Target, a lipocalin family protein from Flavobacteriaceae (possibly a single domain of it): MYLCLMVAVMPFLSCSSDDDDNGDDPITAEWKLTAEKEVVNGEEVDLNISNCRKNSSLQFYGDGMAVVANYSDPEPDDTVTCKFDGSYEGTWENRGNNTYAIKDENGEERTGEFTFEDNKMTVRYSGDDGVIISIYTMVEDY

Starting design, a 79-residue minibinder: QAELERLFNEHPEEFAMLYQYFVQQLRRARAAAGGGGPLTPAEEEAIEQEAREAAIEYLLYRRELRRQARERRERRRQQ

The binder meets the target with two helices. On helix 2, binder residues M17, L18, Q20 and Y21 lie against the target's Y71, a loop carrying D78, V80 and C82, and the strand running through F84. Helix 3 extends from target F84 and S87, past E30, Q59 and Y61, toward the target's C-terminal tail. A few binder side chains also reach the target's hydrophobic N-terminal stretch. The site thus mixes aromatic and aliphatic surfaces with many acidic groups.

Nothing here is measured: the structures are computed, and each mutation's effect is inferred from how favorable the modelled interface looks. Every round mutates the parent sequence, meaning the best design up to that point, and is compared with it.

## Round 1: A69M

Binder A69, on helix 3, only grazes target A29 and Q59. With methionine in its place, predicted binding is stronger, and A69M enters the parent sequence.

The binder shifts its pose, and M69 packs against target A29, Y61 and Y142. Methionine is long, flexible and nonpolar, and its sulfur sits well against aromatic rings. It probably fills space that alanine leaves empty.

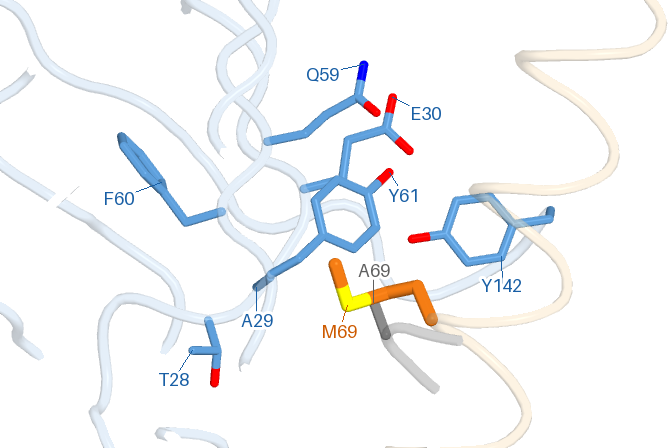
A69M near target A29, Q59, Y61 and Y142, with the old side chain in gray, the new one in orange and the target's residues in blue. Each close-up shows one of several predicted models, with close polar atoms joined by dashes; the text goes by what most predictions agree on, which may be fewer bonds.

## Round 2: M17S

On helix 2, binder M17 rests against target Y71, V80 and C82. Changing it to serine leaves predicted binding about the same, so the parent sequence keeps M17.

S17 gives up that packing and forms a hydrogen bond to the backbone of target C82. The new bond may offset the lost nonpolar contact, or the methionine may contribute less than its contacts suggest.

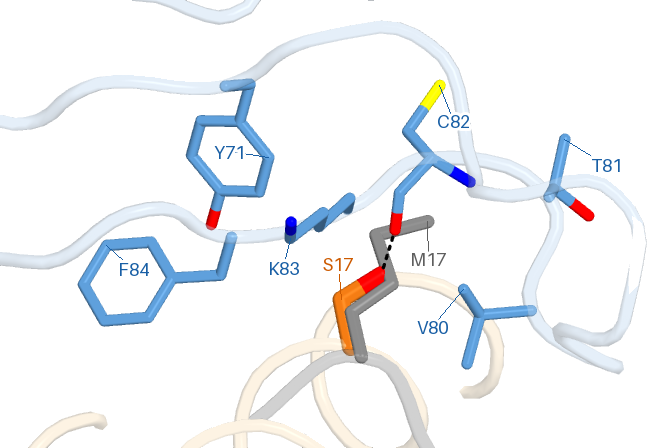
M17S with target Y71, V80 and C82.

## Round 3: Q20E

Binder Q20, also on helix 2, hydrogen-bonds to target D78 and packs against D78 and V80. Glutamate here gives weaker predicted binding, and the mutation is dropped.

E20 places a negative charge close to target D78. Glutamate has nearly the shape of glutamine but lacks its amide hydrogen-bond donor, so the likely cause is the exchange of a favorable bond for repulsion.

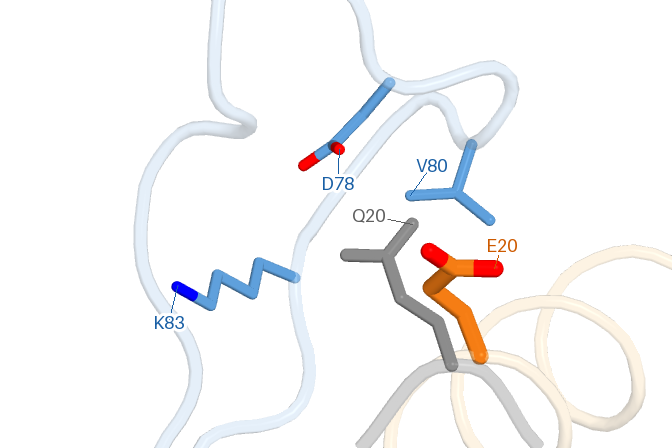
Q20E beside target D78 and V80.

## Round 4: Q20K

Lysine now replaces binder Q20, the hydrogen-bond partner of target D78. Predicted binding is weaker than for the parent sequence, which stays as it is.

K20 forms a salt bridge with target D78 and still packs on D78 and V80, while the pose shifts. These contacts look favorable and do not explain the loss. An exposed salt bridge can be worth little, and the longer side chain may suit this loop less well than the amide.

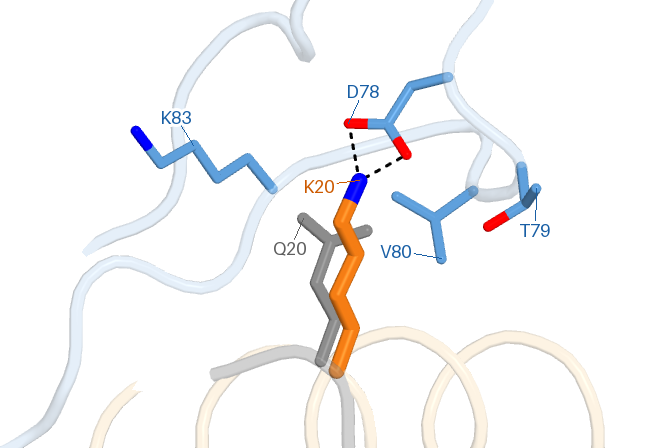
Q20K with target D78, T79, V80 and K83.

## Round 5: Q20M

This mutation exchanges binder Q20, with its polar and packing contacts to the target's D78 loop, for a nonpolar side chain of similar length. Predicted binding becomes much weaker, and Q20 is retained.

M20 still lies against target D78 and V80 but makes no hydrogen bond. Covering a carboxylate without giving it a polar partner is probably costly, though the contacts alone do not account for so large a drop.

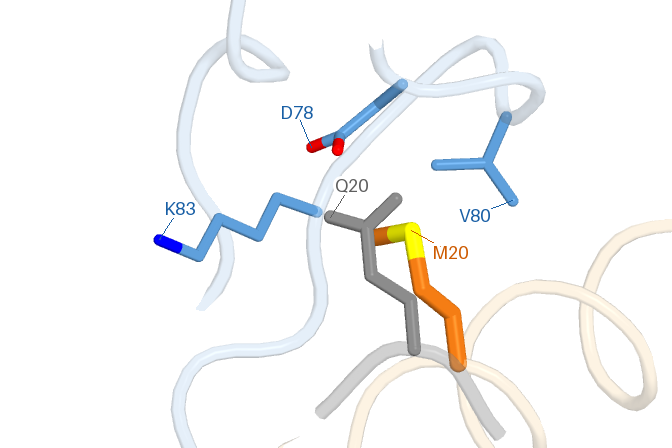
Q20M next to target D78 and V80.

## Round 6: Y21R

Binder Y21, on helix 2, lies across target F84, D85 and G86. The arginine variant has much weaker predicted binding and is set aside.

It cannot be placed on the target with confidence, so there are no new contacts to interpret. The parent structure suggests a reason: glycine leaves the target strand exposed, and a flat ring can cover it while also meeting F84. A flexible, charged side chain is probably a poor substitute, even with D85 nearby.

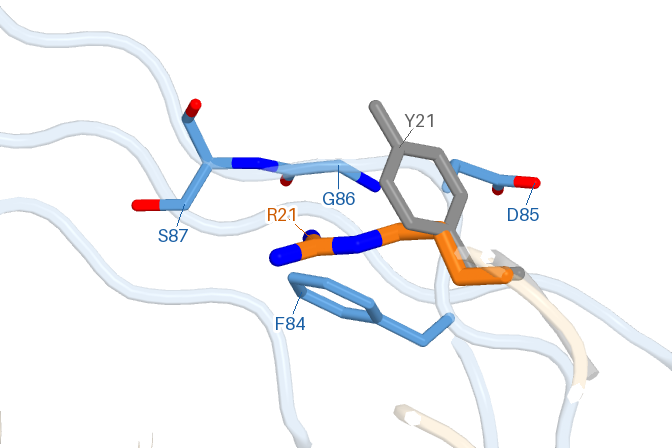
Y21R near target F84, D85 and G86, with the variant laid onto the parent's pose.

## Round 7: M69R

Binder M69 packs against target A29, Y61 and Y142. Arginine at this position weakens predicted binding, so methionine stays.

R69 keeps the contact with target A29 and forms a salt bridge with D141, but no longer packs on either tyrosine. The charge pair apparently fails to repay the lost aromatic contacts.

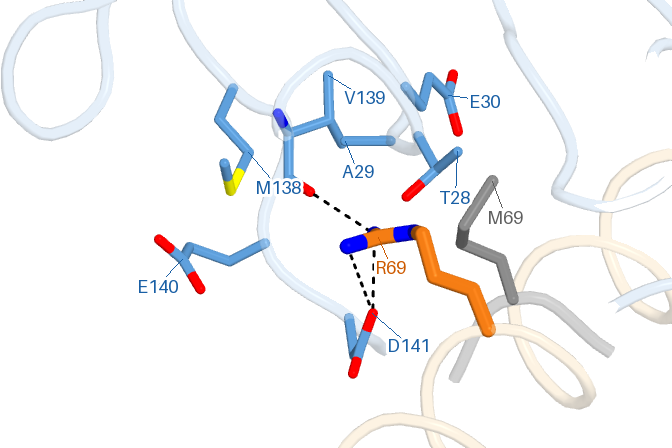
M69R with target A29, E30 and the tail residues M138 to D141.

## Round 8: Y21E

Glutamate takes the place of binder Y21, whose ring covers target F84, D85 and G86. Predicted binding is far weaker, and the parent sequence is unchanged.

Again the prediction settles on no reliable pose. Repulsion from target D85 could contribute, but since both charges do badly here, loss of the ring is the simpler inference.

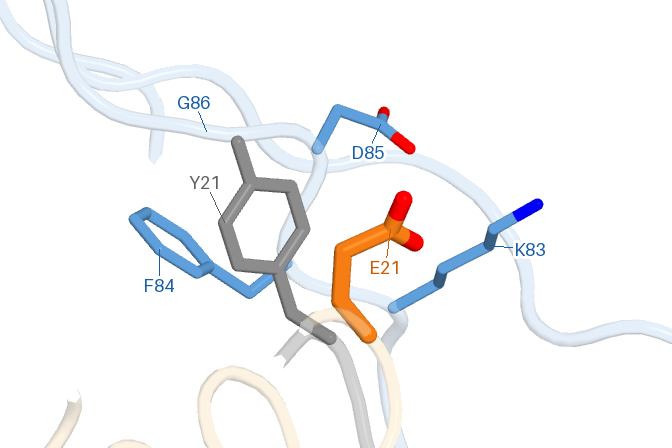
Y21E near target F84, D85 and G86, with the variant superimposed on the parent's pose.

## Round 9: Q20F

Binder Q20, which contacts target D78 and V80, becomes phenylalanine. The result is weaker predicted binding, and the mutation is not kept.

F20 packs on the same target residues without the hydrogen bond, and elsewhere binder L26 picks up a contact with target L3. Acidic, basic, aliphatic and aromatic replacements have now all fallen short of glutamine. This suggests that the loop favors a neutral hydrogen-bond donor of about this length.

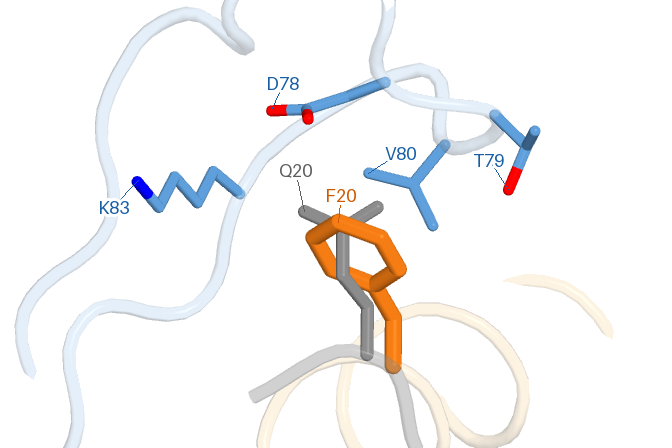
Q20F against target D78 and V80.

## Round 10: A16G

Binder A16, on helix 2, makes only a glancing contact with target V80. Predicted binding is weaker with glycine, so alanine remains.

G16 also just brushes target V80, and the contacts offer no explanation. Glycine favors helices much less than alanine does, so it may loosen the segment that presents binder M17, Q20 and Y21.

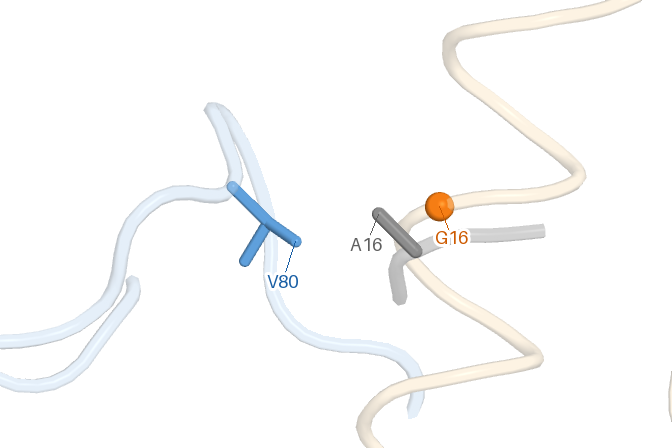
A16G near target V80.

## Round 11: Y61V

The binder's own Y61, on helix 3, hydrogen-bonds to target E89 in the parent sequence. Valine makes no appreciable difference to predicted binding, and the tyrosine is kept.

The pose shifts, V61 packs against V9 in the target's N-terminal stretch, and binder R66 gains a contact with target V139. The bond to E89 therefore seems dispensable, although the new contacts may be masking its loss.

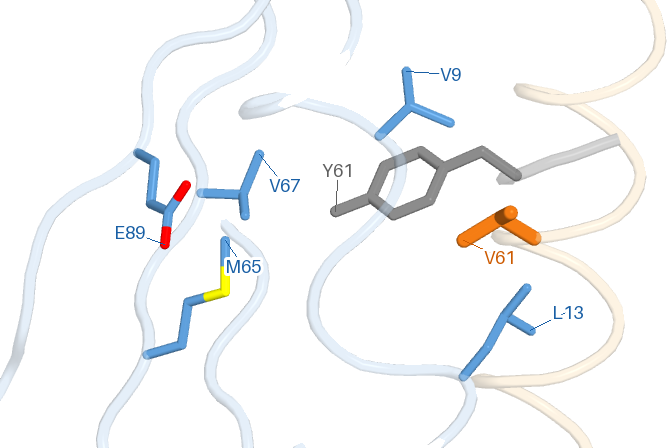
Binder mutation Y61V with target V9, L13, M65, V67 and E89.

## Round 12: R70K

Binder R70, on helix 3, leans on Y142, the target's last residue. With lysine, predicted binding is essentially unchanged, and the parent sequence retains R70.

K70 has no consistent contact with the target. Arginine's flat guanidinium group suits aromatic rings, but this particular contact appears to add little.

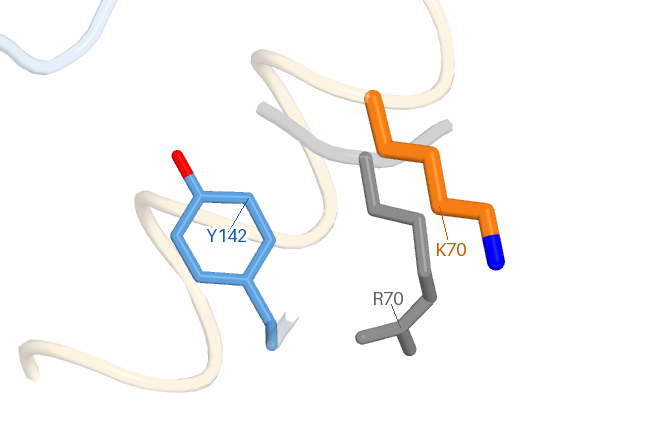
R70K beside target Y142.

## Round 13: M69G

Glycine removes the side chain of binder M69, which sits against target A29, Y61 and Y142. Predicted binding weakens, and M69 is retained.

The pose shifts and G69 makes no lasting target contact. As with alanine and arginine, packing on the tyrosines is missing, which is the likely common cause. Glycine may also destabilize helix 3.

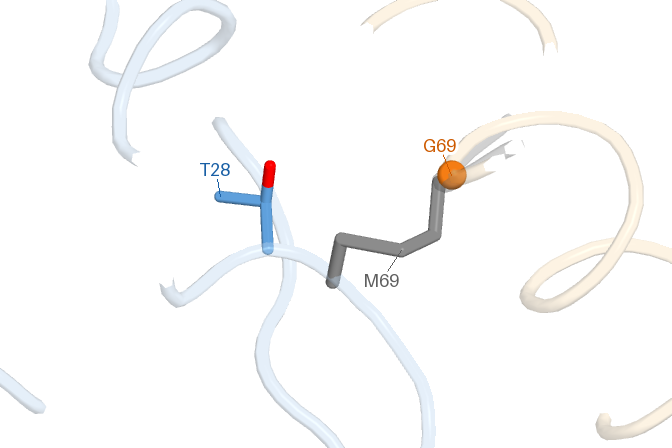
M69G near target T28, with the parent binder laid onto the new pose.

## Round 14: R66M

Binder R66, on helix 3, forms a salt bridge with target E30 and packs on Y142. The methionine variant shows weaker predicted binding and is not carried forward.

M66 packs against target E30, V139 and Y142. The pose shifts, bringing binder H11 and E14 against target Y142, with a hydrogen bond from E14, while binder Y61 loses its bond to target E89. The missing salt bridge is a plausible cause, but its effect cannot be separated from this rearrangement.

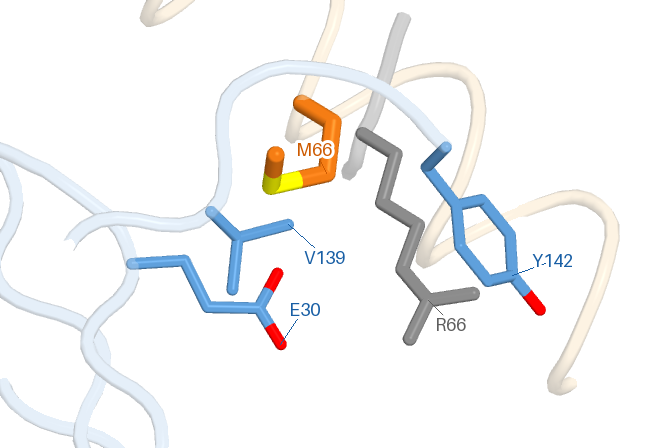
R66M with target E30, V139 and Y142.

## Round 15: R76P

Near the end of helix 3, binder R76 hydrogen-bonds to the backbone of target G23. Proline leaves predicted binding at about the parent's level, and R76 stays.

P76 has no persistent contact with the target. Proline usually disrupts a helix, but this close to the terminus there is little helix left to disturb. The bond to the target's loop is probably of minor value.

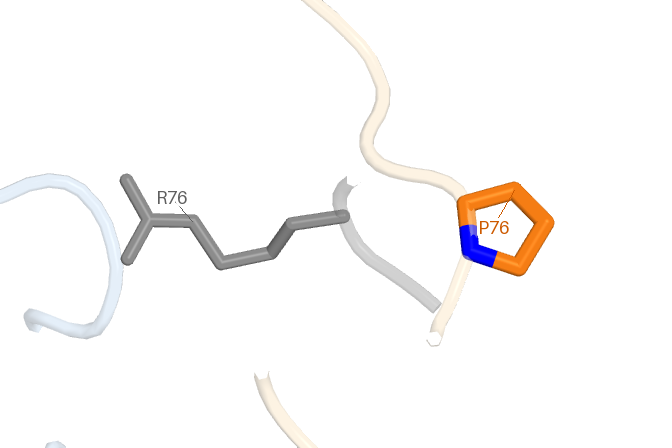
R76P, with the parent binder laid onto the new pose and no target residue close enough to be drawn.

## Round 16: L18V

Binder L18, on helix 2, packs against target F84. Shortening it to valine strengthens predicted binding, and L18V joins A69M in the parent sequence.

V18 packs on the same target residue, so the contacts do not reveal the reason. The smaller side chain may let the helix settle more comfortably over the ring.

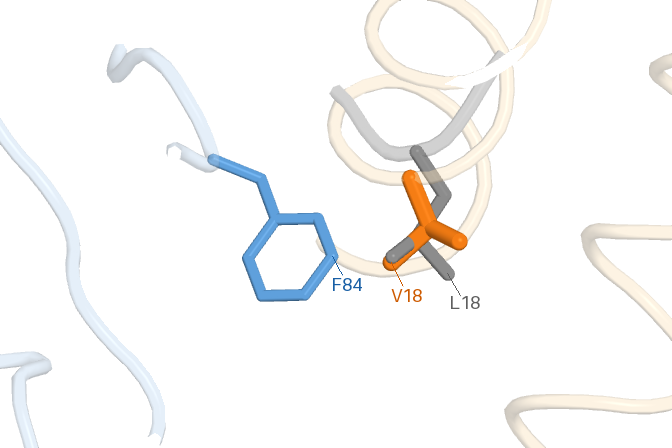
L18V against target F84.

## Round 17: R72E

Binder R72, on helix 3, is only loosely in touch with target D18 and G23. After the charge reversal, predicted binding is stronger, and the parent sequence takes up R72E.

The pose shifts, and E72 packs on target Y61 and hydrogen-bonds to the backbone of G62. Binder L65 also gains packing on target V67, and binder R76 a hydrogen bond to the backbone of T28. A carboxylate is a good acceptor for a backbone NH, and it may help seat the whole helix. Even on an acidic target, local geometry can matter more than overall charge.

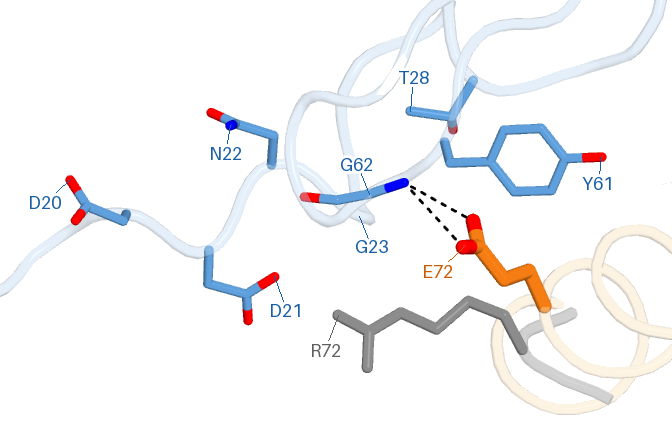
R72E with target T28, Y61, G62 and the loop from D20 to G23.

## Round 18: M69L

In the current parent sequence, binder M69 packs against target A29, E30, Y61 and Y142. Leucine gives weaker predicted binding, so the position remains methionine.

L69 keeps target A29, E30 and Y61 but loses Y142, and binder L65 no longer packs on target V67. Leucine is similarly nonpolar but shorter and branched. Of the residues tried here, only methionine packs on both tyrosines, so reach and flexibility probably matter.

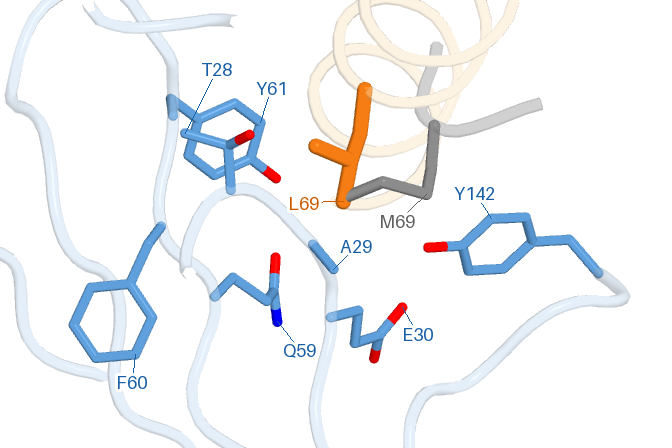
M69L with target A29, E30, Y61 and Y142.

## The resulting design

The best design overall, carrying L18V/A69M/R72E: QAELERLFNEHPEEFAMVYQYFVQQLRRARAAAGGGGPLTPAEEEAIEQEAREAAIEYLLYRRELRRQMREERERRRQQ

Its predicted binding is much stronger than that of the starting design, and its interface is modelled with confidence.

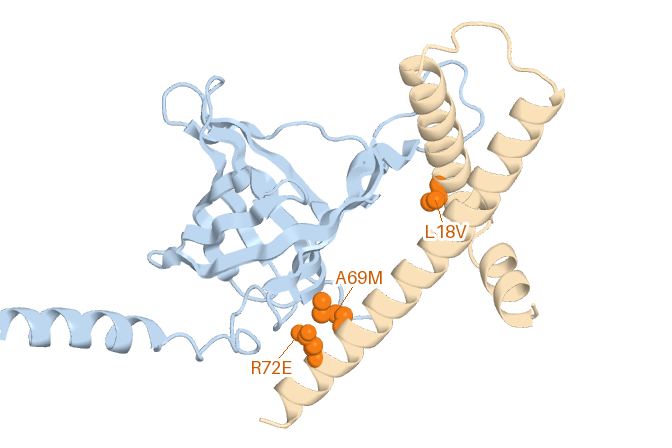
The final complex, with the target in pale blue, the binder in pale orange and the side chains that differ from the start as orange spheres.

## What this target wants from a binder

On helix 2, the predictions favor tyrosine at binder position 21 to cover target F84 to G86, glutamine at 20 to hydrogen-bond with target D78, and valine over leucine at 18, against target F84. On helix 3, they favor methionine at 69 to span target A29, Y61 and Y142, and glutamate at 72 to meet target Y61 and the G62 backbone. Arginine is preferred to methionine at 66, although in the final model it packs on target Y142 and the salt bridge to E30 comes from binder R62. Binder Y58, R62 and L65 also line the interface but are untested, while positions 17, 61, 70 and 76 each tolerate the one substitution tried.

The predictions disfavor charged residues at binder position 21, charged or purely nonpolar ones at 20, and glycine at 16 or 69. They also argue against adding positive charge simply because the target is acidic: the new salt bridges from positions 20 and 69 both come with weaker predicted binding than the neutral side chains they replace.